# Binding the helical face of a sigma factor domain

The binder covers a largely helical surface where leucines and isoleucine lie beside a stretch rich in arginine. This surface belongs to a Chromobacterium protein containing an RNA polymerase sigma factor 70 region 4 type 2 domain. All structures and binding outcomes here are computed predictions, and none has been measured.

Target sequence: MKLDDFNVVADLIGMKKRSREAVWLMEVEGMTGYFAAQQMDISESTVSRAHARFRRALTQLNTLSGHLPLR

Starting minibinder, 93 residues: ETAVQRAKRILRENGAAELIREYEEELEEAEEEPYGGYLPLRTEEERRRGRRTAARIVRKAGLSVSSLEFLAMVFLYSQALAFRRQRRARRRQ

Predicted structure:
Amino acid sequence: MKLDDFNVVADLIGMKKRSREAVWLMEVEGMTGYFAAQQMDISESTVSRAHARFRRALTQLNTLSGHLPLR
Amino acid sequence: ETAVQRAKRILRENGAAELIREYEEELEEAEEEPYGGYLPLRTEEERRRGRRTAARIVRKAGLSVSSLEFLAMVFLYSQALAFRRQRRARRRQ
């Protein structure tokens, strides 16, 4: 997933900086929610909720390919 | 200014300021909620209204918007309607 596409989705759903970076680490680098939360100094539950919101928004934007349809 | 920032500004300036304020409030609450904070699924009607309204605003205001800016307008408007529907359902319980 390209950083620009990630940031569009994150902006649409108002993701905060630390949770946004944690979710990016999970999606691109395959980091566990536990390690991503530790790295960004936020709770694992915060990361888990942010990740769920991101995945739902992405699904609603991409029905067939997993990418934004405009890119 | 990002495409999403511009999309929000256009919506605020063209009759959707209260709806965008409500949307942003719901997202802030979702970030803080320990057991919830789901993004409600948009209905087909909400998606259709978002497309229709975004197109009307662009046409009437004579705006030039990118495909991404238009998609952002549609998403923001329709998702905000979904939150408003969810809020109304909660108040009726």

Every mutation is in the binder. Each mutant is built on and compared with the incumbent, the best design so far.

## Helix 3 and the loop before it

Would arginine 56 to glutamate hurt the binder's grip on the target?

Prediction: No, it would improve it. Neither residue makes a steady target contact from this spot in helix 3, but the backbone of binder Gly37 gains a hydrogen bond to target Arg53. Reversing the charge may ease the approach to an arginine-rich surface. This mutant becomes the incumbent.

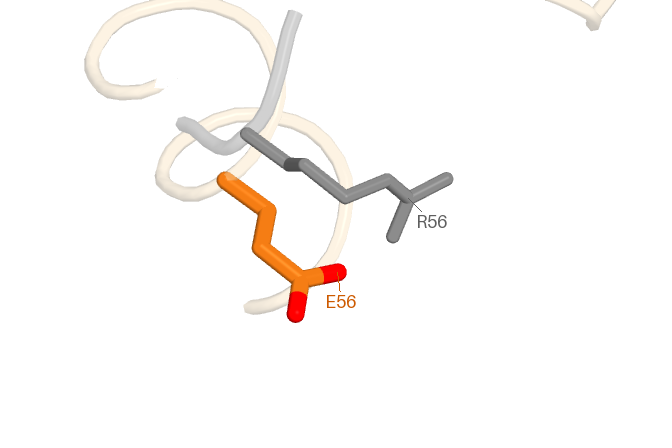
Arginine 56 to glutamate, with the old side chain gray and the new one orange; target residues, blue in close-ups, are too distant to appear here. These views use one predicted model apiece and draw its polar contacts as dashes; a bond that most other predictions lack is treated as absent in the text.

Tyrosine 38 to lysine with arginine 47 to isoleucine: keep or toss?

Prediction: Keep; binding improves. Neither old residue holds a steady contact. Now Lys38 in the loop grazes target Arg56, and Ile47 in helix 3 packs against target Leu64, although binder Gly37 and Arg42 lose backbone hydrogen bonds. The new nonpolar contact is a plausible cause, but neither mutation is tested alone. Both carry forward.

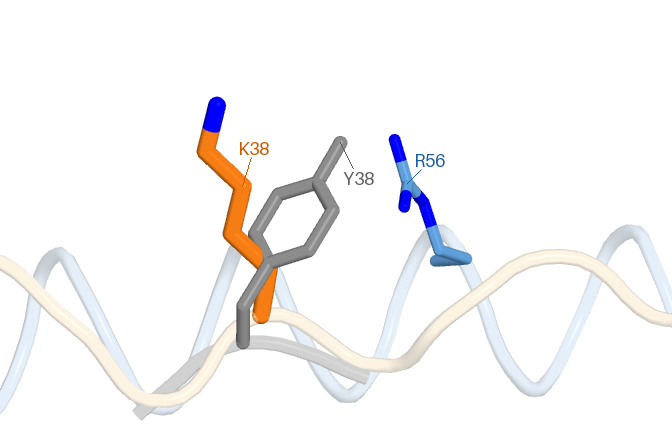
Tyrosine 38 to lysine, with target Arg56.

## Helices 4 and 2

Does leucine 68 to glutamate enhance affinity over the incumbent?

Prediction: No, affinity is greatly diminished. Leu68 in helix 4 rests against target Val8, whereas glutamate finds no steady partner. A charged group probably suits this nonpolar spot poorly, and contacts gained elsewhere do not compensate.

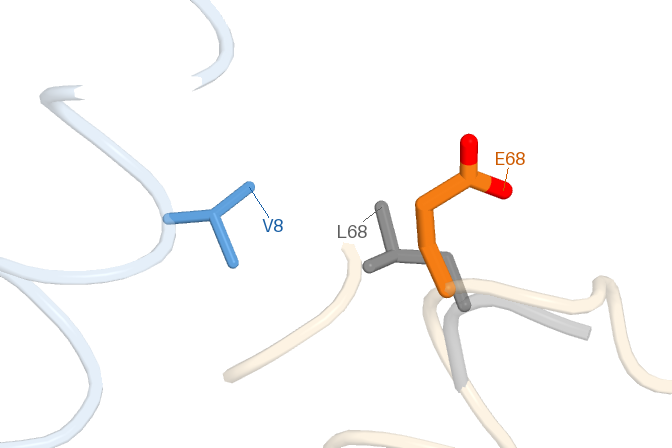
Leucine 68 to glutamate, with target Val8.

With phenylalanine 70 to alanine and phenylalanine 75 to tyrosine, is the mutant a tighter or a looser binder?

Prediction: Much looser. In helix 4, Ala70 loses the contact Phe70 makes with target Leu68. Phe75 nestles among target Leu12, Ile13, Ala57, Leu61 and Leu64; tyrosine retains only Leu12 and Leu61, while hydrogen bonding to Gln60. Binder Arg42 and Ile47 also lose contacts. The hydroxyl may fit this oily pocket badly, though the lost ring at 70 could matter too.

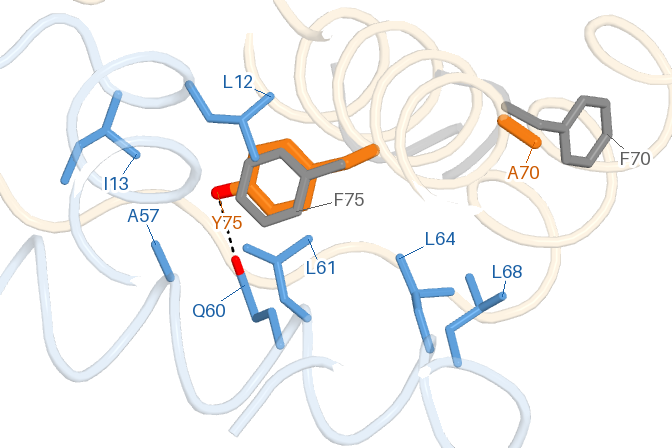
Phenylalanine 70 to alanine and phenylalanine 75 to tyrosine, with target Leu12, Ile13, Ala57, Gln60, Leu61, Leu64 and Leu68.

Would tyrosine 23 to proline with glutamate 28 to aspartate disrupt binding?

Prediction: Yes, severely. Pro23 cannot make the tyrosine's hydrogen bond to the backbone of target Leu12. The shorter Asp28 still touches target Lys16 but loses the salt bridge. Binder Leu27 also leaves target Ile13, perhaps because proline distorts helix 2, which holds all three binder positions.

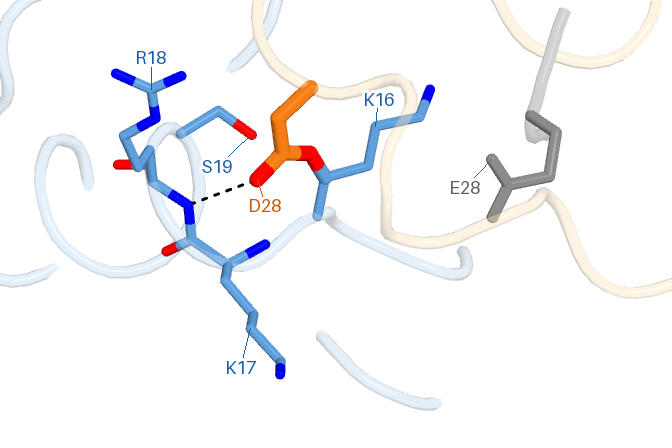
Glutamate 28 to aspartate, with the old binder laid onto the new pose beside target Lys16, Lys17, Arg18 and Ser19.

## Around the target's Arg56 and Gln60

Does the arginine 42 to proline mutant bind less or more avidly than the incumbent?

Prediction: About equally. Proline in this loop keeps the packing against target Gln60 but gives up arginine's hydrogen bond to it. Meanwhile, binder Arg51 bonds to the backbone of target Leu64, and binder Phe75 reaches Gln60. These gains may offset the loss. The incumbent stays.

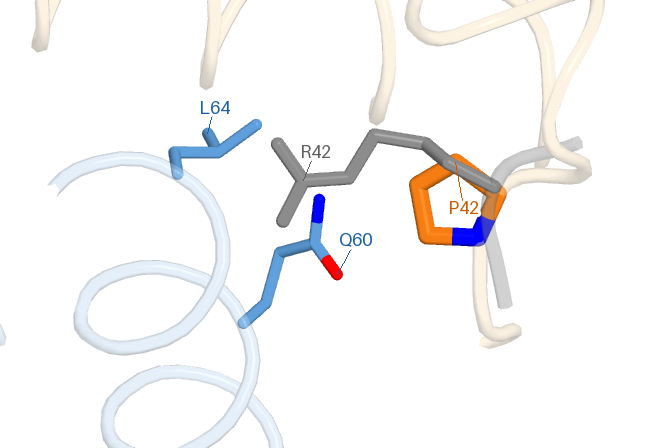
Arginine 42 to proline, with target Gln60 and Leu64.

Would leucine 41 to lysine together with arginine 42 to proline hurt the grip?

Prediction: No, it would improve it. Pro42 again lies against target Gln60, while Lys41 only brushes the target Arg56 that leucine packs against. Since proline alone changes little, the gain appears to need the lysine, by itself or with proline. The contacts do not explain why. Both mutations enter the new incumbent.

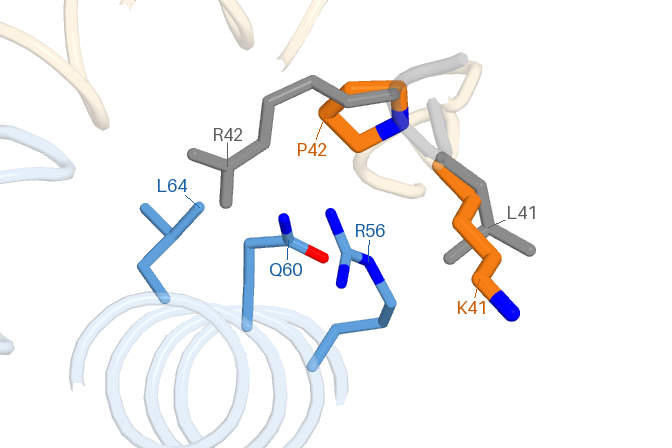
Leucine 41 to lysine and arginine 42 to proline, with target Arg56, Gln60 and Leu64.

Leucine 76 to methionine with glutamine 79 to glutamate: keep or toss?

Prediction: Toss; binding worsens. In helix 4, Met76 preserves the packing on target Leu12, and Glu79 turns a faint contact with target Arg56 into a salt bridge. However, binder Leu39 loses its packing on Arg56 and Ala57. The bridge may draw the arginine away from the loop, though methionine could also contribute to the decline.

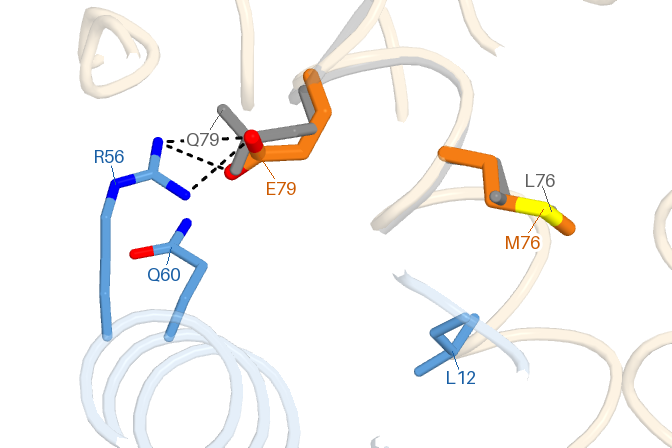
Leucine 76 to methionine and glutamine 79 to glutamate, with target Leu12, Arg56 and Gln60.

Does proline 40 to isoleucine enhance affinity?

Prediction: No, affinity falls sharply. Pro40 only skims target Arg56, and isoleucine makes no steady contact. So small a change in contacts cannot explain the drop. Proline restricts the backbone and may hold the loop in a shape that fits the target.

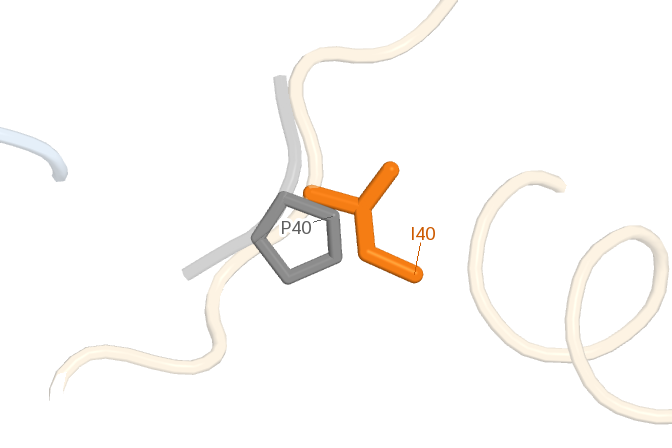
Proline 40 to isoleucine, with no target residue near enough to draw.

## Near the target's Asp11 and Leu12

Is the threonine 2 to glutamine mutant a tighter or a looser binder?

Prediction: Neither; affinity roughly matches the incumbent's. Both polar residues make only glancing contact with target Asp11, suggesting that this position at the chain's tip contributes little. The incumbent stays.

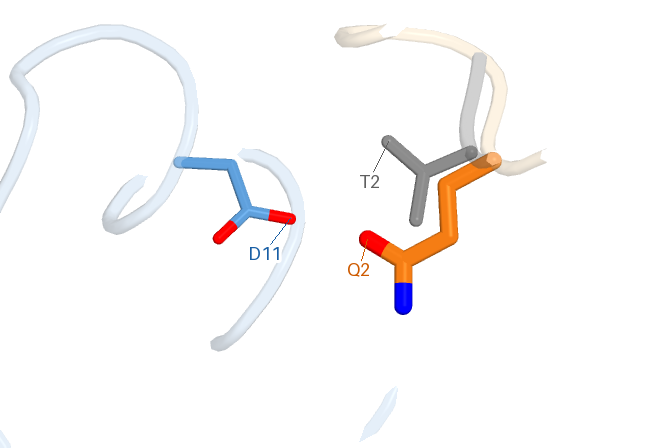
Threonine 2 to glutamine, with target Asp11.

Would leucine 76 to valine disrupt binding?

Prediction: No, binding looks undisturbed. The shorter valine in helix 4 scarcely reaches target Leu12, which leucine packs against, while binder Ala30 gains contacts with target Arg53. Full packing at 76 seems dispensable, but the mutation is not adopted.

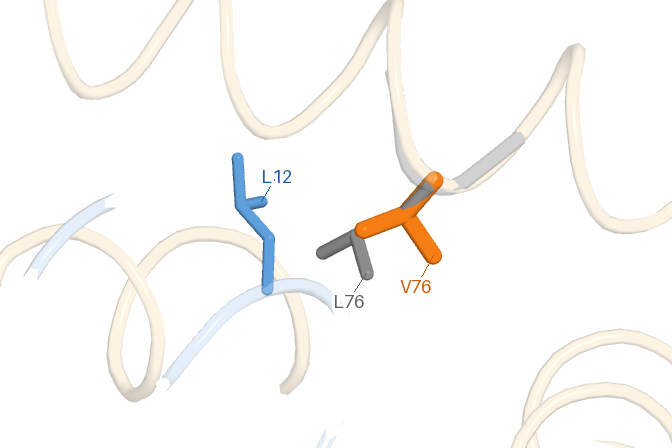
Leucine 76 to valine, with target Leu12.

## Across the basic and nonpolar patches

With glutamate 31 to valine and leucine 71 to lysine, does the mutant bind less or more avidly?

Prediction: Far less avidly. Glu31 in helix 2 forms a salt bridge with target Arg53 and hydrogen bonds with Ser19 and, through backbone, Arg49. Valine merely grazes Arg53. In helix 4, Lys71 keeps leucine's packing on target Ser65 and adds a hydrogen bond there, but loses Leu64. Binder Glu28 also loses its salt bridge. Either the broken polar network or the new charge beside a nonpolar patch could be responsible.

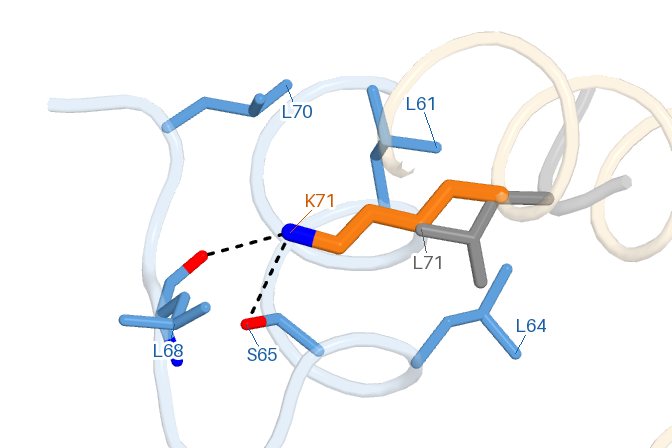
Leucine 71 to lysine, with target Leu61, Leu64, Ser65, Leu68 and Leu70.

Would proline 40 to leucine with proline 42 to isoleucine hurt the grip?

Prediction: Yes, it would weaken binding greatly. Leu40 trades a light touch on target Arg56 for a backbone hydrogen bond to Gln60. Ile42 gives up packing on Gln60 and only brushes target Leu64. Both replacements of Pro40 accompany large losses, supporting a role in loop shape, although Ile42 may add to this one.

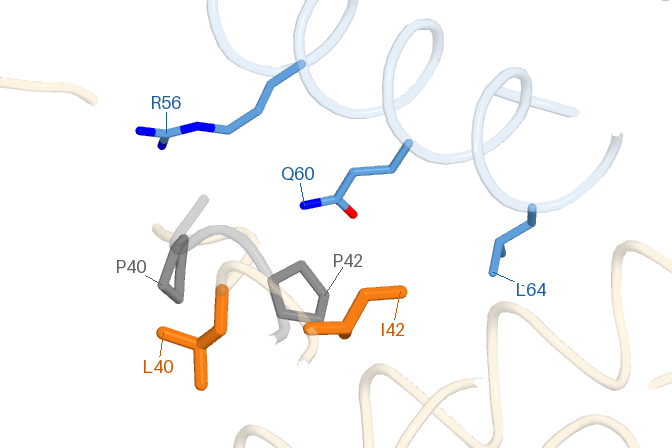
Proline 40 to leucine and proline 42 to isoleucine, with target Arg56, Gln60 and Leu64.

Lysine 8 to glutamate with leucine 39 to glycine: keep or toss?

Prediction: Toss; binding worsens. Glu8 in helix 1 loses lysine's faint contact with target Asp11. In the loop, Leu39 lies against target Arg53, Arg56 and Ala57, while glycine offers only a backbone hydrogen bond to Arg56. Leucine suits the nonpolar stems of arginines, so its removal is a likely cost, as may be repulsion between Glu8 and Asp11.

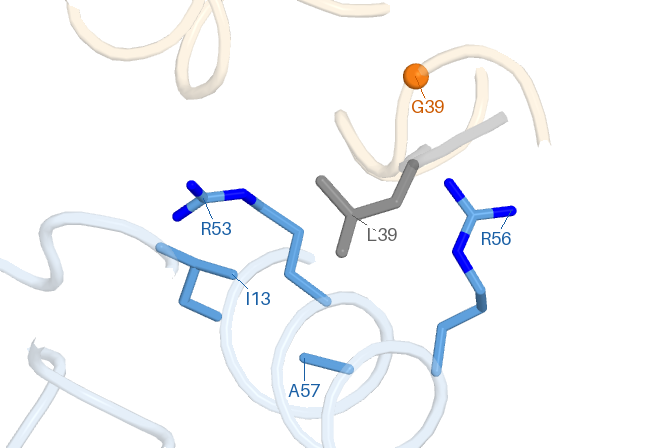
Leucine 39 to glycine, with target Ile13, Arg53, Arg56 and Ala57.

Does lysine 8 to glutamine with glycine 36 to alanine enhance affinity?

Prediction: No, it is comparable. Gln8 loses the slight contact with target Asp11, and Ala36 in the loop loses one with target Arg49. Neither seems essential, which points toward Gly39 or the added negative charge in the previous mutant. The incumbent stays.

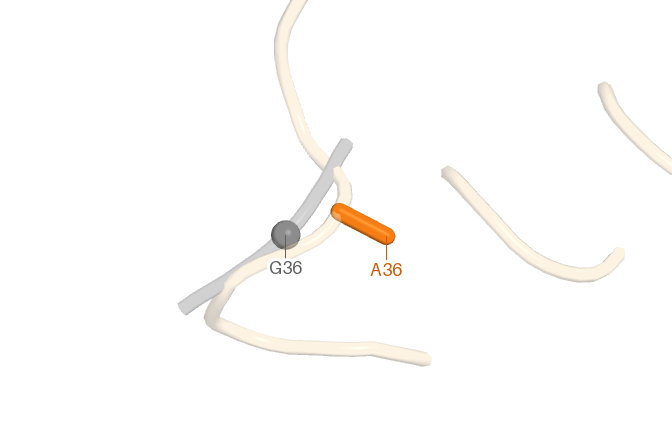
Glycine 36 to alanine, with no target residue near enough to draw.

Is the threonine 2 to serine mutant a tighter or a looser binder?

Prediction: Neither, so the incumbent stays. Serine skims target Asp11 just as threonine and glutamine do, again suggesting a tolerant position.

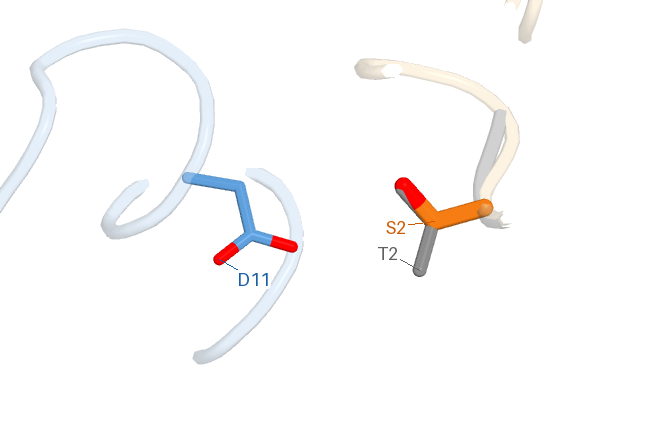
Threonine 2 to serine, with target Asp11.

Would valine 4 to lysine with leucine 71 to methionine disrupt binding?

Prediction: Yes, severely. In the incumbent, Val4 in helix 1 packs against target Asp11 and Leu12, and Leu71 in helix 4 against target Leu64 and Ser65. The mutant cannot be placed reliably on the target, so its contacts are unknown and neither mutation can be singled out.

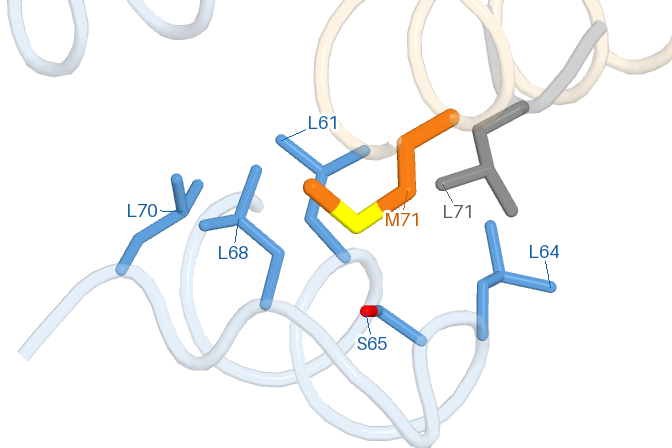
Leucine 71 to methionine, with target Leu61, Leu64, Ser65, Leu68 and Leu70.

## What this target wants

The best design overall carries Lys38, Lys41, Pro42, Ile47 and Glu56. It is predicted to bind far better than the starting design, with a confidently modelled interface.

Final sequence: ETAVQRAKRILRENGAAELIREYEEELEEAEEEPYGGKLPKPTEEEIRRGRRTAAEIVRKAGLSVSSLEFLAMVFLYSQALAFRRQRRARRRQ

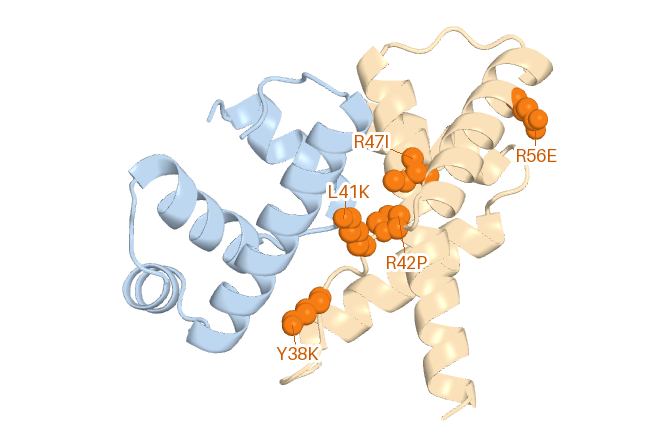
The final complex, with the target pale blue, the binder pale orange and side chains that differ from the start as orange spheres.

The predictions favor nonpolar binder side chains over the target's nonpolar patch: Phe75 in the pocket between Leu12 and Leu61, Leu68 on Val8, Val4 on Leu12, Leu27 on Ile13, and Ile47, Leu71 and Val74 around Leu64. Along the polar side, they favor binder Tyr23 bonding to the backbone of target Leu12, with glutamates at 28 and 31 reaching target Lys16 and Arg53. Much of this evidence comes from paired mutations or modelled contacts alone.

In the binder's loop, the predictions favor Leu39 against the target's arginines, proline at 40, and Lys41 paired with Pro42. Glutamate is preferred to arginine at binder position 56 despite having no steady contact, while positions 2, 8, 36 and 76 tolerate some modest changes.

The clearest things to avoid are glutamate at binder position 68 and the loss of Pro40. Proline within helix 2 and trading nonpolar packing for a new hydrogen bond or salt bridge also accompany weaker predicted binding.